# Designing a minibinder for a DUF4304 domain-containing protein

The target is a DUF4304 domain-containing protein from Pseudomonadota.

Target sequence: MSREGDLMRKALRRHLLPALAHLGFVGKSSKFQRLLPDWQDLLAIQYFRYGGSFILEFGRRERGPLSTSWGPVVPEEKLDVVYISPGERGRLQETEAEARDLFAGFSFEGFGEDFSKYEALAMRVATLLPQVDAWLSQRVKGPNIHAL

Starting binder sequence: MKSFEELAANVKLLYRVRRAVKREAAKYPNPTREQLVEIARKILRAFGVRASEREVNWLVWFYRMEGDELEEEVLAAGE

Predicted structure:
């Protein structure tokens, strides 16, 4: 994990995780869930393999353990977003107008040692969380929401 | 031939496809996006999966994200 990756994770912990908690998401560094009476919402911070960017990925499923035909039952507390079908997931990214690649994430490339740049990005992403909530609850596709 | 949705309903099978893309991509020191798209198409055909351009691009994205540790966990489940 690069120095820039470390600073980005620190800024996300400082500014994004409290905003996620306000919406009812519980988790630690990168994997979160929100339990509602009938729904389990799953969310993950996903980092680019080569560094320099991240996205949020999320989905909603019915409460309860996951029965699978290919392996053992997965308890509700061990599920994460990867167990939701890709067609049922959303991603929070830069808008299509700002991103040439539909799958481009929020970039922190070149931020260097200026922690305030990481904080500004983390705070901006936190302001986009209402779009995540709207998509999970109503499938409303705001400008930063991407889906398959 | 199955649809991408049918493939993706099986997380283990989806990660087998991801692993196959990763193995094929390893033949290139720095594959271009176009090369990754062609690799993804080739692998999906080999698995008998019909996929749209968006679904192919999604698989390229899926390969490009961190996830090798989780891939190992999923593929080991049910041993």
């Amino acid at each position: 994990m690069s120095r820039e990756g470390d600073l980005m994770r620190k800024a996300l912990r400082r500014h994004l995780l409290p905003a996620l908690a306000h919406l009812g998401f519980v988790g630690k560094s990168s994997k979160f869930q929100r339990l509602l009476p009938d729904w389990q919402d799953l969310l993950a911070i996903q980092y680019f393999r080569y560094g320099g960017s991240f996205i949020l990925e999320f989905g909603r499923r019915e409460r309860g353990p996951l029965s699978t035909s290919w392996g053992p039952v997965v308890p509700e507390e061990k599920l994460d977003v990867v167990y939701i079908s890709p067609g049922e997931r959303g991603r929070l990214q830069e808008t299509e107008a700002e991103a040439r690649d539909l799958f481009a994430g929020f970039s922190f490339e070149g931020f260097g040692e200026d922690f305030s740049k990481y904080e500004a990005l983390a705070m901006r992403v936190a302001t986009l969380l209402p779009q995540v909530d709207a998509w999970l609850s109503q499938r409303v596709k705001g400008p930063n929401i991407h889906a398959l | 031939m199955k649809s991408f949705e049918e493939l993706a309903a099986n997380v283990k099978l989806l990660y087998r496809v991801r692993r196959a893309v990763k193995r094929e991509a390893a033949k290139y020191p720095n594959p271009t996006r176009e090369q990754l798209v062609e690799i993804a198409r080739k692998i999906l055909r080999a698995f008998g999966v019909r996929a749209s351009e968006r679904e192919v691009n999604w698989l390229v994205w899926f390969y490009r994200m961190e996830g090798d540790e989780l891939e190992e966990e999923v593929l080991a489940a049910g041993e």

Every structure and binding effect here is computed, not measured.

## Leu14Glu, Tyr15Ile and Trp58Tyr

By your best estimate, do Leu14Glu, Tyr15Ile and Trp58Tyr strengthen, weaken or preserve binding of the working design, initially the starting binder? They weaken it greatly, by this estimate, leaving no reliable pose.

Binder Leu14 and Trp58 originally rest against target Pro86, with Trp58 also reaching Phe103 and Leu148, while binder Tyr15 grazes target Val82. Added charge and a smaller ring may both suit this nonpolar surface poorly.

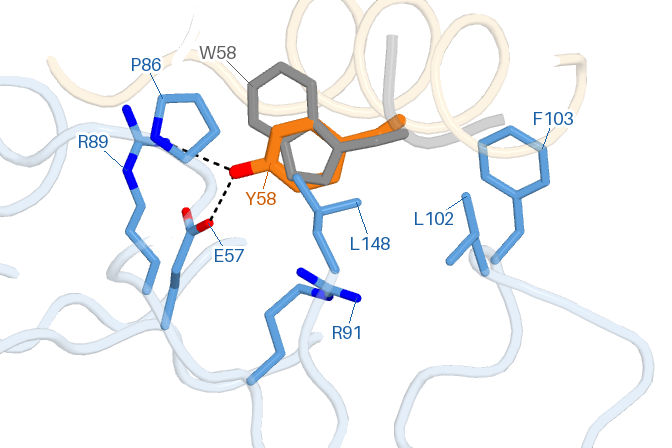
Trp58Tyr is shown with target Pro86, Phe103 and Leu148, with the old side chain gray, the new one orange and target residues blue. These views use one predicted model apiece and draw its polar contacts as dashes; the text goes by what most predictions agree on, which may be fewer bonds.

## Ala9Gly

Is the predicted effect of Ala9Gly on affinity positive, negative or null? Essentially null, so the working design stands.

Binder Ala9 has no lasting target contact, and glycine only brushes target Trp70 and Ser85. The lost methyl group apparently contributes little.

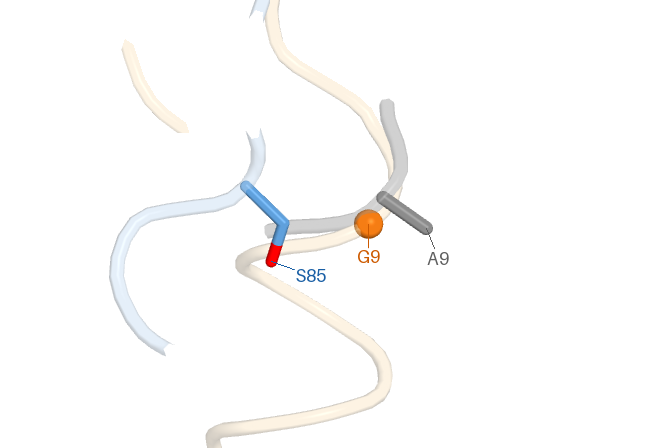
Ala9Gly is shown with target Ser85.

## Val11Ser and Leu70His

Is the Val11Ser, Leu70His candidate a stronger or weaker binder than the working design? Much weaker, the prediction says.

Binder Val11 lies against target Trp70 and Tyr83, which serine leaves. Binder His70 keeps leucine's contact with target Val82, reaches Tyr83 and hydrogen-bonds to Asp80 as the pose shifts. The new polar contact may be poor compensation for lost hydrophobic packing.

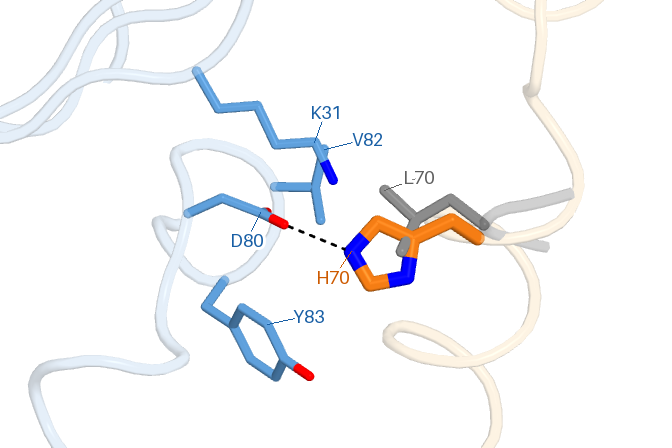
Leu70His is shown with target Asp80, Val82 and Tyr83.

## Lys22Arg

Would you estimate that Lys22Arg strengthens, weakens or preserves binding? It roughly preserves it, by this estimate, and is not kept.

Binder Lys22 hardly reaches target Arg49. Arginine lies against it but brings like charges together, so packing and repulsion may cancel.

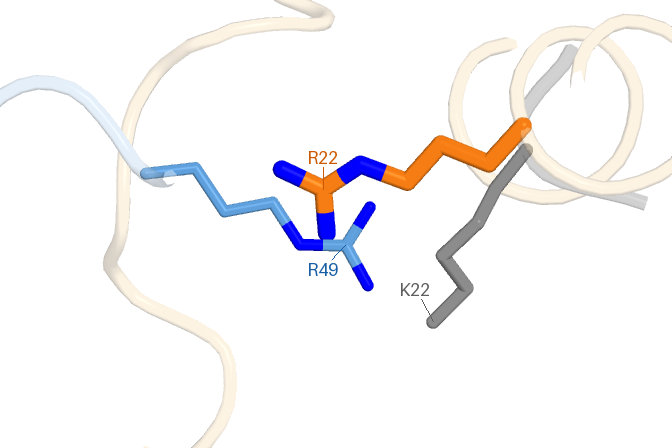
Lys22Arg is shown with target Arg49.

## Lys22Ile and Glu66Phe

Do Lys22Ile and Glu66Phe have a positive, negative or null effect on computed affinity? Strongly negative, with no dependable pose.

Binder Lys22 is peripheral, but Glu66 forms a salt bridge with target Arg9 and both packing and a backbone hydrogen bond with Tyr47. Phenylalanine cannot form that salt bridge, making it the likelier cause, though neither replacement is tested alone.

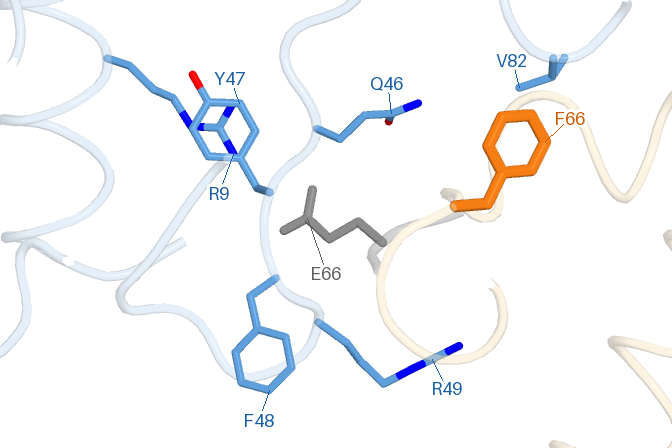
Glu66Phe, overlaid on the earlier pose, is shown with target Arg9 and Tyr47.

## Val60Gly

Is the Val60Gly candidate predicted to bind more strongly or more weakly than the working design? More strongly, and it becomes the working design.

Neither residue at binder position 60 holds a target contact, so the effect seems indirect. The pose shifts: binder Pro31 meets target Tyr50, and binder Arg33 and Leu36 meet target Phe48, while binder Trp61 leaves target Ile55 and Glu57. Removing the side chain may let the helices settle differently.

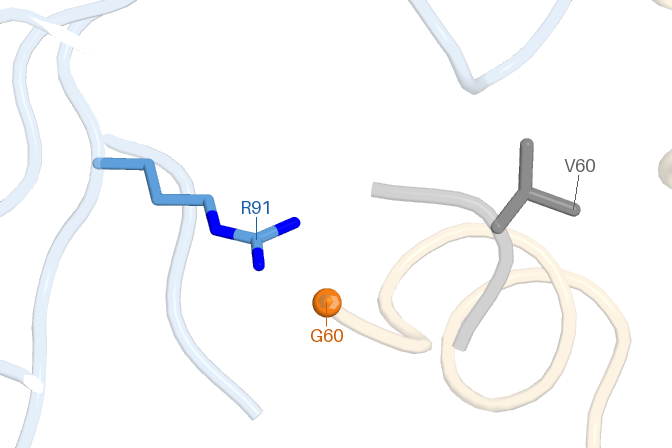
Val60Gly is shown with target Arg91, the old binder overlaid on the new pose.

## Val74Glu

What is your estimate: does Val74Glu strengthen, weaken or preserve binding? It weakens it greatly, by this estimate.

Binder Val74 sits against target Trp70, whereas glutamate finds no stable partner. Binder Leu70 also loses that ring, which probably favors nonpolar neighbors over a carboxylate.

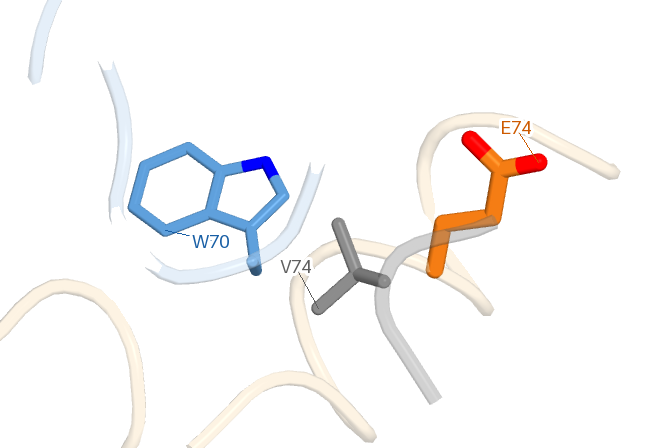
Val74Glu is shown with target Trp70.

## Lys12Pro and Met65Phe

Is the modelled effect of Lys12Pro and Met65Phe on affinity positive, negative or null? Negative.

Binder position 12 only skims target Trp70 either way, though proline may disturb its helix. Binder Met65 lies along target Arg49, a contact phenylalanine loses, and the hydrogen bond from binder Glu73 to target Trp70 also goes. Either replacement could be responsible.

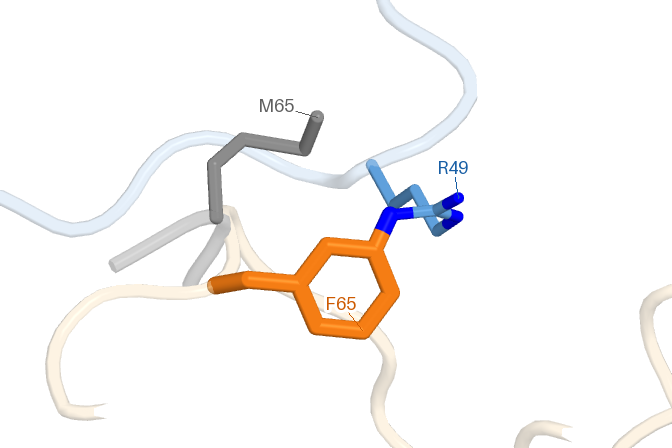
Met65Phe is shown with target Arg49.

## Phe62Tyr

Should the Phe62Tyr candidate bind more strongly or more weakly than the working design? Neither: it is predicted to be about on par, and is not kept.

Binder Phe62 shares a backbone hydrogen bond with target Arg49, while tyrosine instead leans on target Phe103. Binder Arg33 loses target Phe48, but binder Trp58 gains a hydrogen bond to target Pro86's backbone. The exchanges seem to balance.

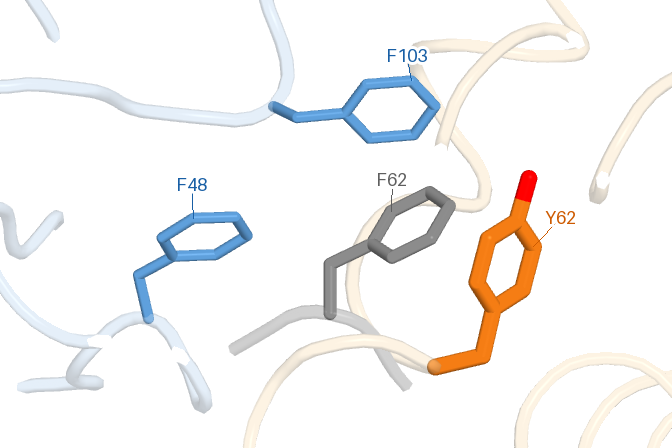
Phe62Tyr is shown with target Phe48 and Phe103.

## Trp58Val

By your estimate, does Trp58Val strengthen, weaken or preserve binding? It weakens it severely, by this estimate, and no credible pose remains.

Binder Trp58, on the fourth helix, spans target Pro86, Arg89, Arg91 and Leu148, with a backbone hydrogen bond to Arg91. Valine is hydrophobic too, but probably far too small to cover this surface.

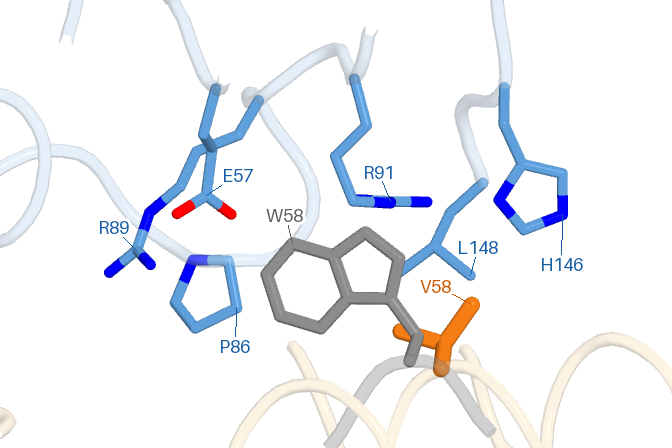
Trp58Val is shown with target Pro86, Arg89, Arg91 and Leu148.

## Arg54Asp, Phe62Asp and Glu73Ala

Is the expected effect of Arg54Asp, Phe62Asp and Glu73Ala on affinity positive, negative or null? Strongly negative.

Binder position 54 loses its salt bridge with target Glu96, position 62 its backbone bond with target Arg49, and position 73 its packing and hydrogen bond with target Trp70. The new residues make at most glancing contact, and their separate costs are unknown.

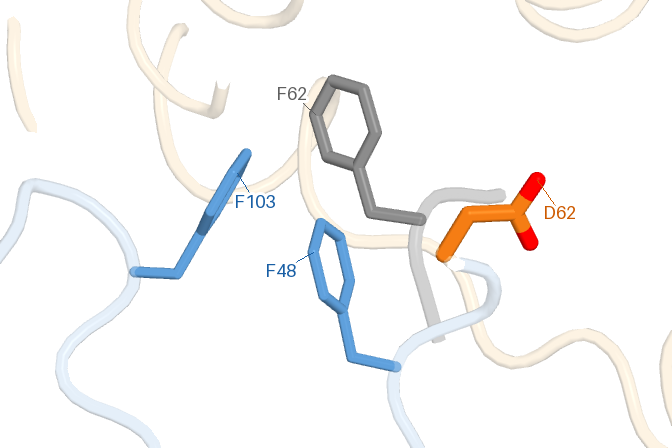
Phe62Asp is shown with target Phe48 and Phe103.

## Trp61Arg and Tyr63Phe

Is the Trp61Arg, Tyr63Phe candidate a stronger or weaker binder than the working design? Far weaker in the prediction, with no trustworthy pose.

Binder Tyr63 nestles among target Gln46, Tyr47, Phe48, Ile55 and Phe103, while binder Trp61 has no persistent contact here. Since phenylalanine keeps the ring, these contacts do not readily explain the loss. The charge at position 61 or the missing hydroxyl might.

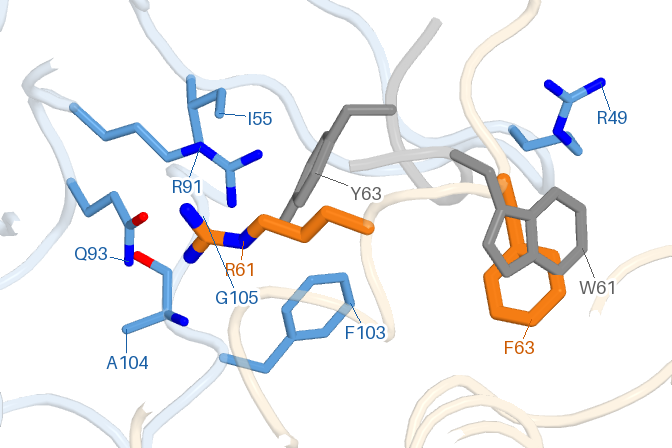
Tyr63Phe and Trp61Arg, overlaid on the earlier pose, are shown with target Ile55, Arg91 and Phe103.

## Ala8Ile, Arg64Glu and Val74Asp

Would you estimate that Ala8Ile, Arg64Glu and Val74Asp strengthen, weaken or preserve binding? They weaken it, by this estimate.

Binder position 8 stays against target Pro86. As the pose shifts, binder Glu64 trades arginine's Gln46 packing and Arg49 hydrogen bond on the target for an Arg49 salt bridge and a Tyr47 backbone bond. Binder Asp74 loosens valine's hold on target Trp70, echoing Val74Glu and perhaps outweighing that bridge.

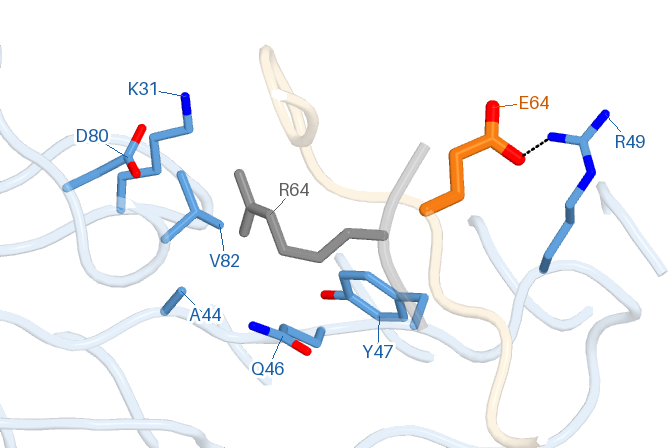
Arg64Glu is shown with target Gln46, Tyr47 and Arg49.

## Glu53Phe and Trp58Leu

Do Glu53Phe and Trp58Leu have a positive, negative or null effect on predicted affinity? Negative.

Binder Phe53 lies against target Leu102 and Phe103, where glutamate only grazes Leu102. Binder Leu58 touches target His146, Ala147 and Leu148 but gives up tryptophan's reach to Pro86, Arg89 and Arg91. Size again seems to matter at position 58.

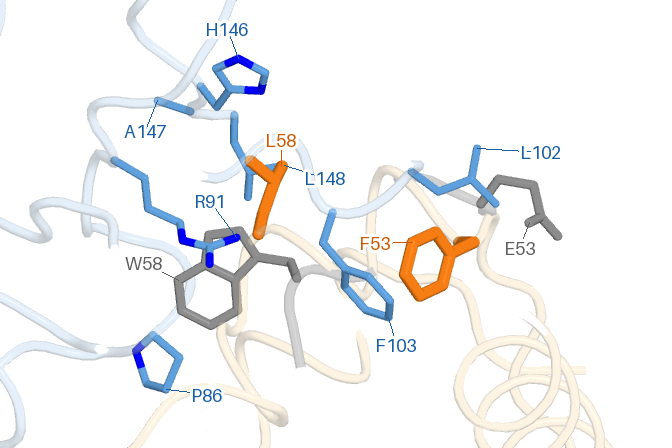
Trp58Leu and Glu53Phe are shown with target Pro86, Leu102, Phe103 and Leu148.

## Glu55Thr and Tyr63Val

Is the Glu55Thr, Tyr63Val candidate expected to bind more strongly or more weakly than the working design? Much more weakly, with no convincing pose.

Binder Glu55 rests on target Leu148, and binder Tyr63 occupies the patch around target Phe48, Ile55 and Phe103. Both replacements are shorter and branch near the backbone, which could cost packing and helix stability.

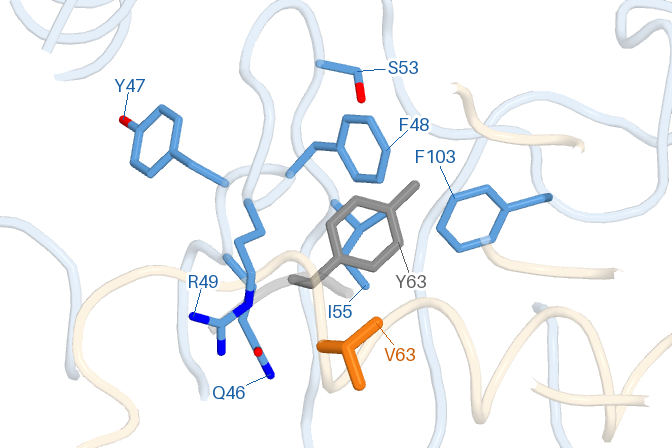
Tyr63Val, overlaid on the earlier pose, is shown with target Phe48, Ile55 and Phe103.

## Arg33Met

What is your best estimate: does Arg33Met strengthen, weaken or preserve binding? It weakens it, by this estimate.

Binder Arg33, on the third helix, lies against target Phe48 and Phe103, whereas methionine just brushes Phe103. Arginine's flat, charged tip probably suits these rings better.

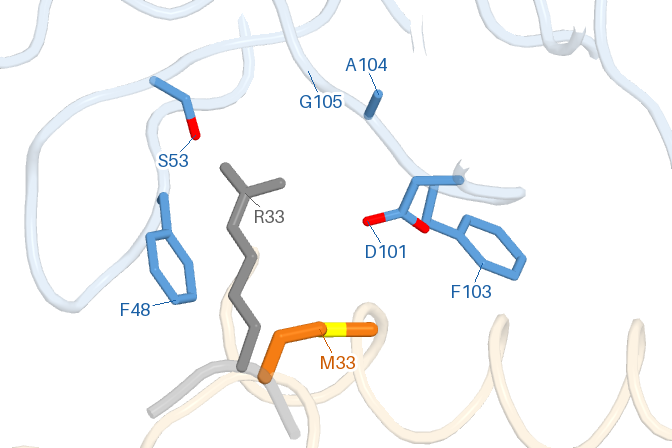
Arg33Met is shown with target Phe48 and Phe103.

## Ala8Asn, Arg33Lys and Glu55Lys

Is the computed effect of Ala8Asn, Arg33Lys and Glu55Lys on affinity positive, negative or null? Strongly negative.

Binder Lys33 keeps target Phe48 and Phe103 and adds salt bridges to Asp101 and Glu109. However, binder position 8 leaves target Pro86, and position 55 nearly loses target Leu148. Those losses may dominate, but lysine's own effect is unresolved.

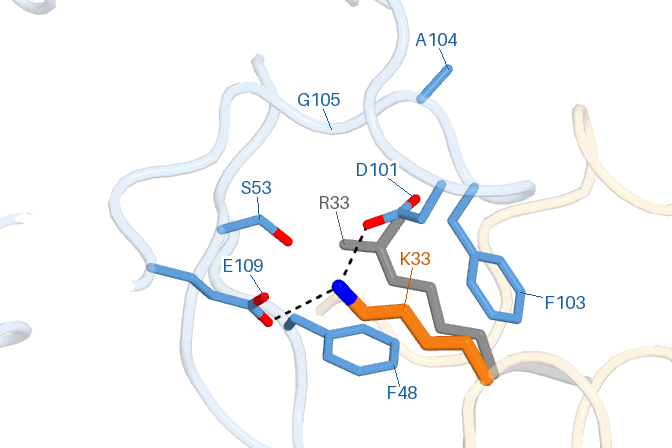
Arg33Lys is shown with target Phe48, Asp101, Phe103 and Glu109.

## Arg64Phe, Met65Ala and Glu69Asp

Is the Arg64Phe, Met65Ala, Glu69Asp candidate a stronger or weaker binder than the working design? Stronger, the prediction says, and all three replacements carry forward.

The pose shifts, and binder Phe64 exchanges arginine's contact with target Gln46 for the rings of Phe48 and Tyr50, still hydrogen-bonding to Arg49. Binder Ala65 meets target Gln46 and replaces methionine's Arg49 packing with a backbone hydrogen bond. Binder position 69, previously unengaged, forms a salt bridge with target Lys31, though near Asp80's like charge. Aromatic packing plausibly helps, but no replacement is isolated.

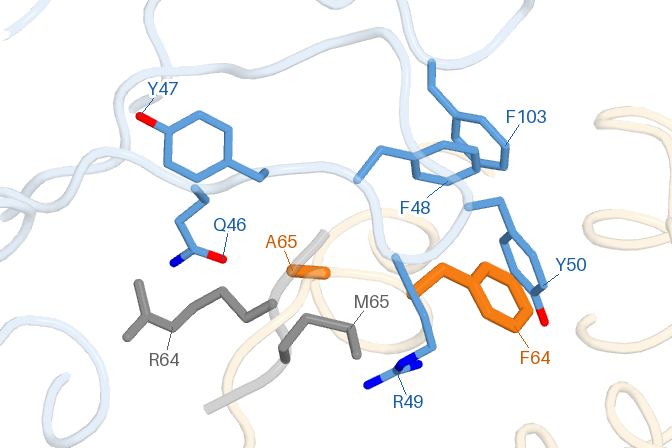
Arg64Phe and Met65Ala are shown with target Gln46, Phe48, Arg49 and Tyr50, the old binder overlaid on the new pose.

## Lys22Arg and Glu34Pro

By your estimate, do Lys22Arg and Glu34Pro strengthen, weaken or preserve binding? They strengthen it, by this estimate, and both are kept.

Binder Arg22 adds packing against target Arg49, still beside its like charge. Binder Pro34 settles on target Leu102, which glutamate only skims, and binder Arg33 gains a hydrogen bond to target Ser53. Lys22Arg alone was neutral in an earlier background, which hints at proline's role without proving it.

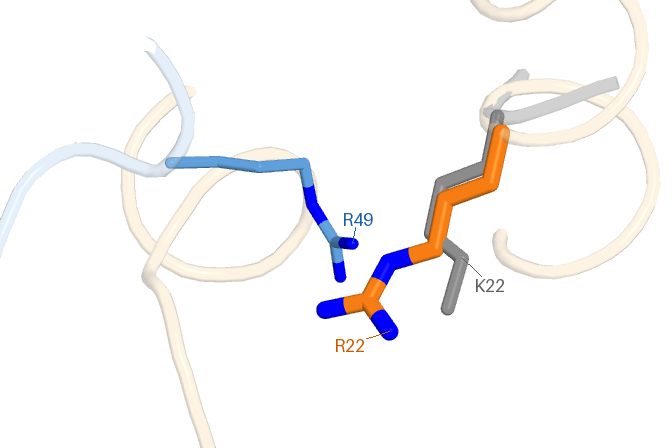
Lys22Arg is shown with target Arg49.

## What the target wants from a binder

The best design carries Lys22Arg, Glu34Pro, Val60Gly, Arg64Phe, Met65Ala and Glu69Asp. It has a confidently modelled interface and is predicted to bind far better than the starting binder.

Final binder sequence: MKSFEELAANVKLLYRVRRAVRREAAKYPNPTRPQLVEIARKILRAFGVRASEREVNWLGWFYFAEGDDLEEEVLAAGE

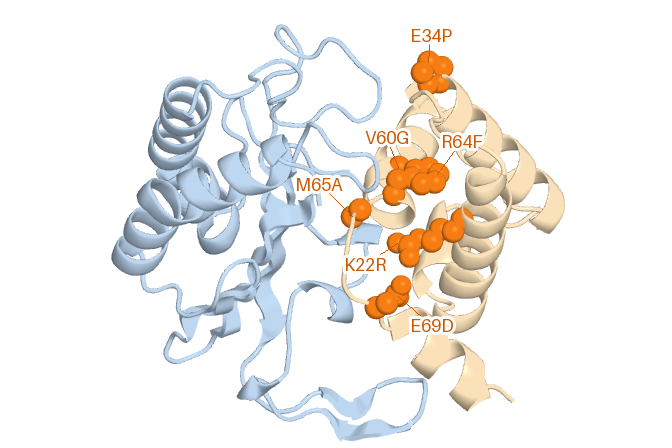
The final complex shows the target in pale blue, the binder in pale orange and the changed side chains as orange spheres.

The predictions favor large aromatics on the binder's fourth helix. Trp58 covers target Pro86, Arg91 and Leu148; Trp61 now sits among target Tyr47, Phe48, Ile55 and Phe103; and Phe64 meets target Phe48. Glycine is preferred to valine at binder position 60, and every candidate that replaces Tyr63 fares badly, though always with another change.

Elsewhere, they favor binder Arg33 against target Phe48 and Phe103, with nonpolar Pro34, Leu36 and Val37 along target Leu102 and Phe103. Target Trp70 appears to want hydrophobic neighbors at binder positions 11, 70 and 74, plus a hydrogen bond from Glu73. Binder Glu66 supplies an acid for target Arg9.

The predictions argue against shrinking binder Trp58, placing an acid at position 74, or trading hydrophobic packing for new polar contacts.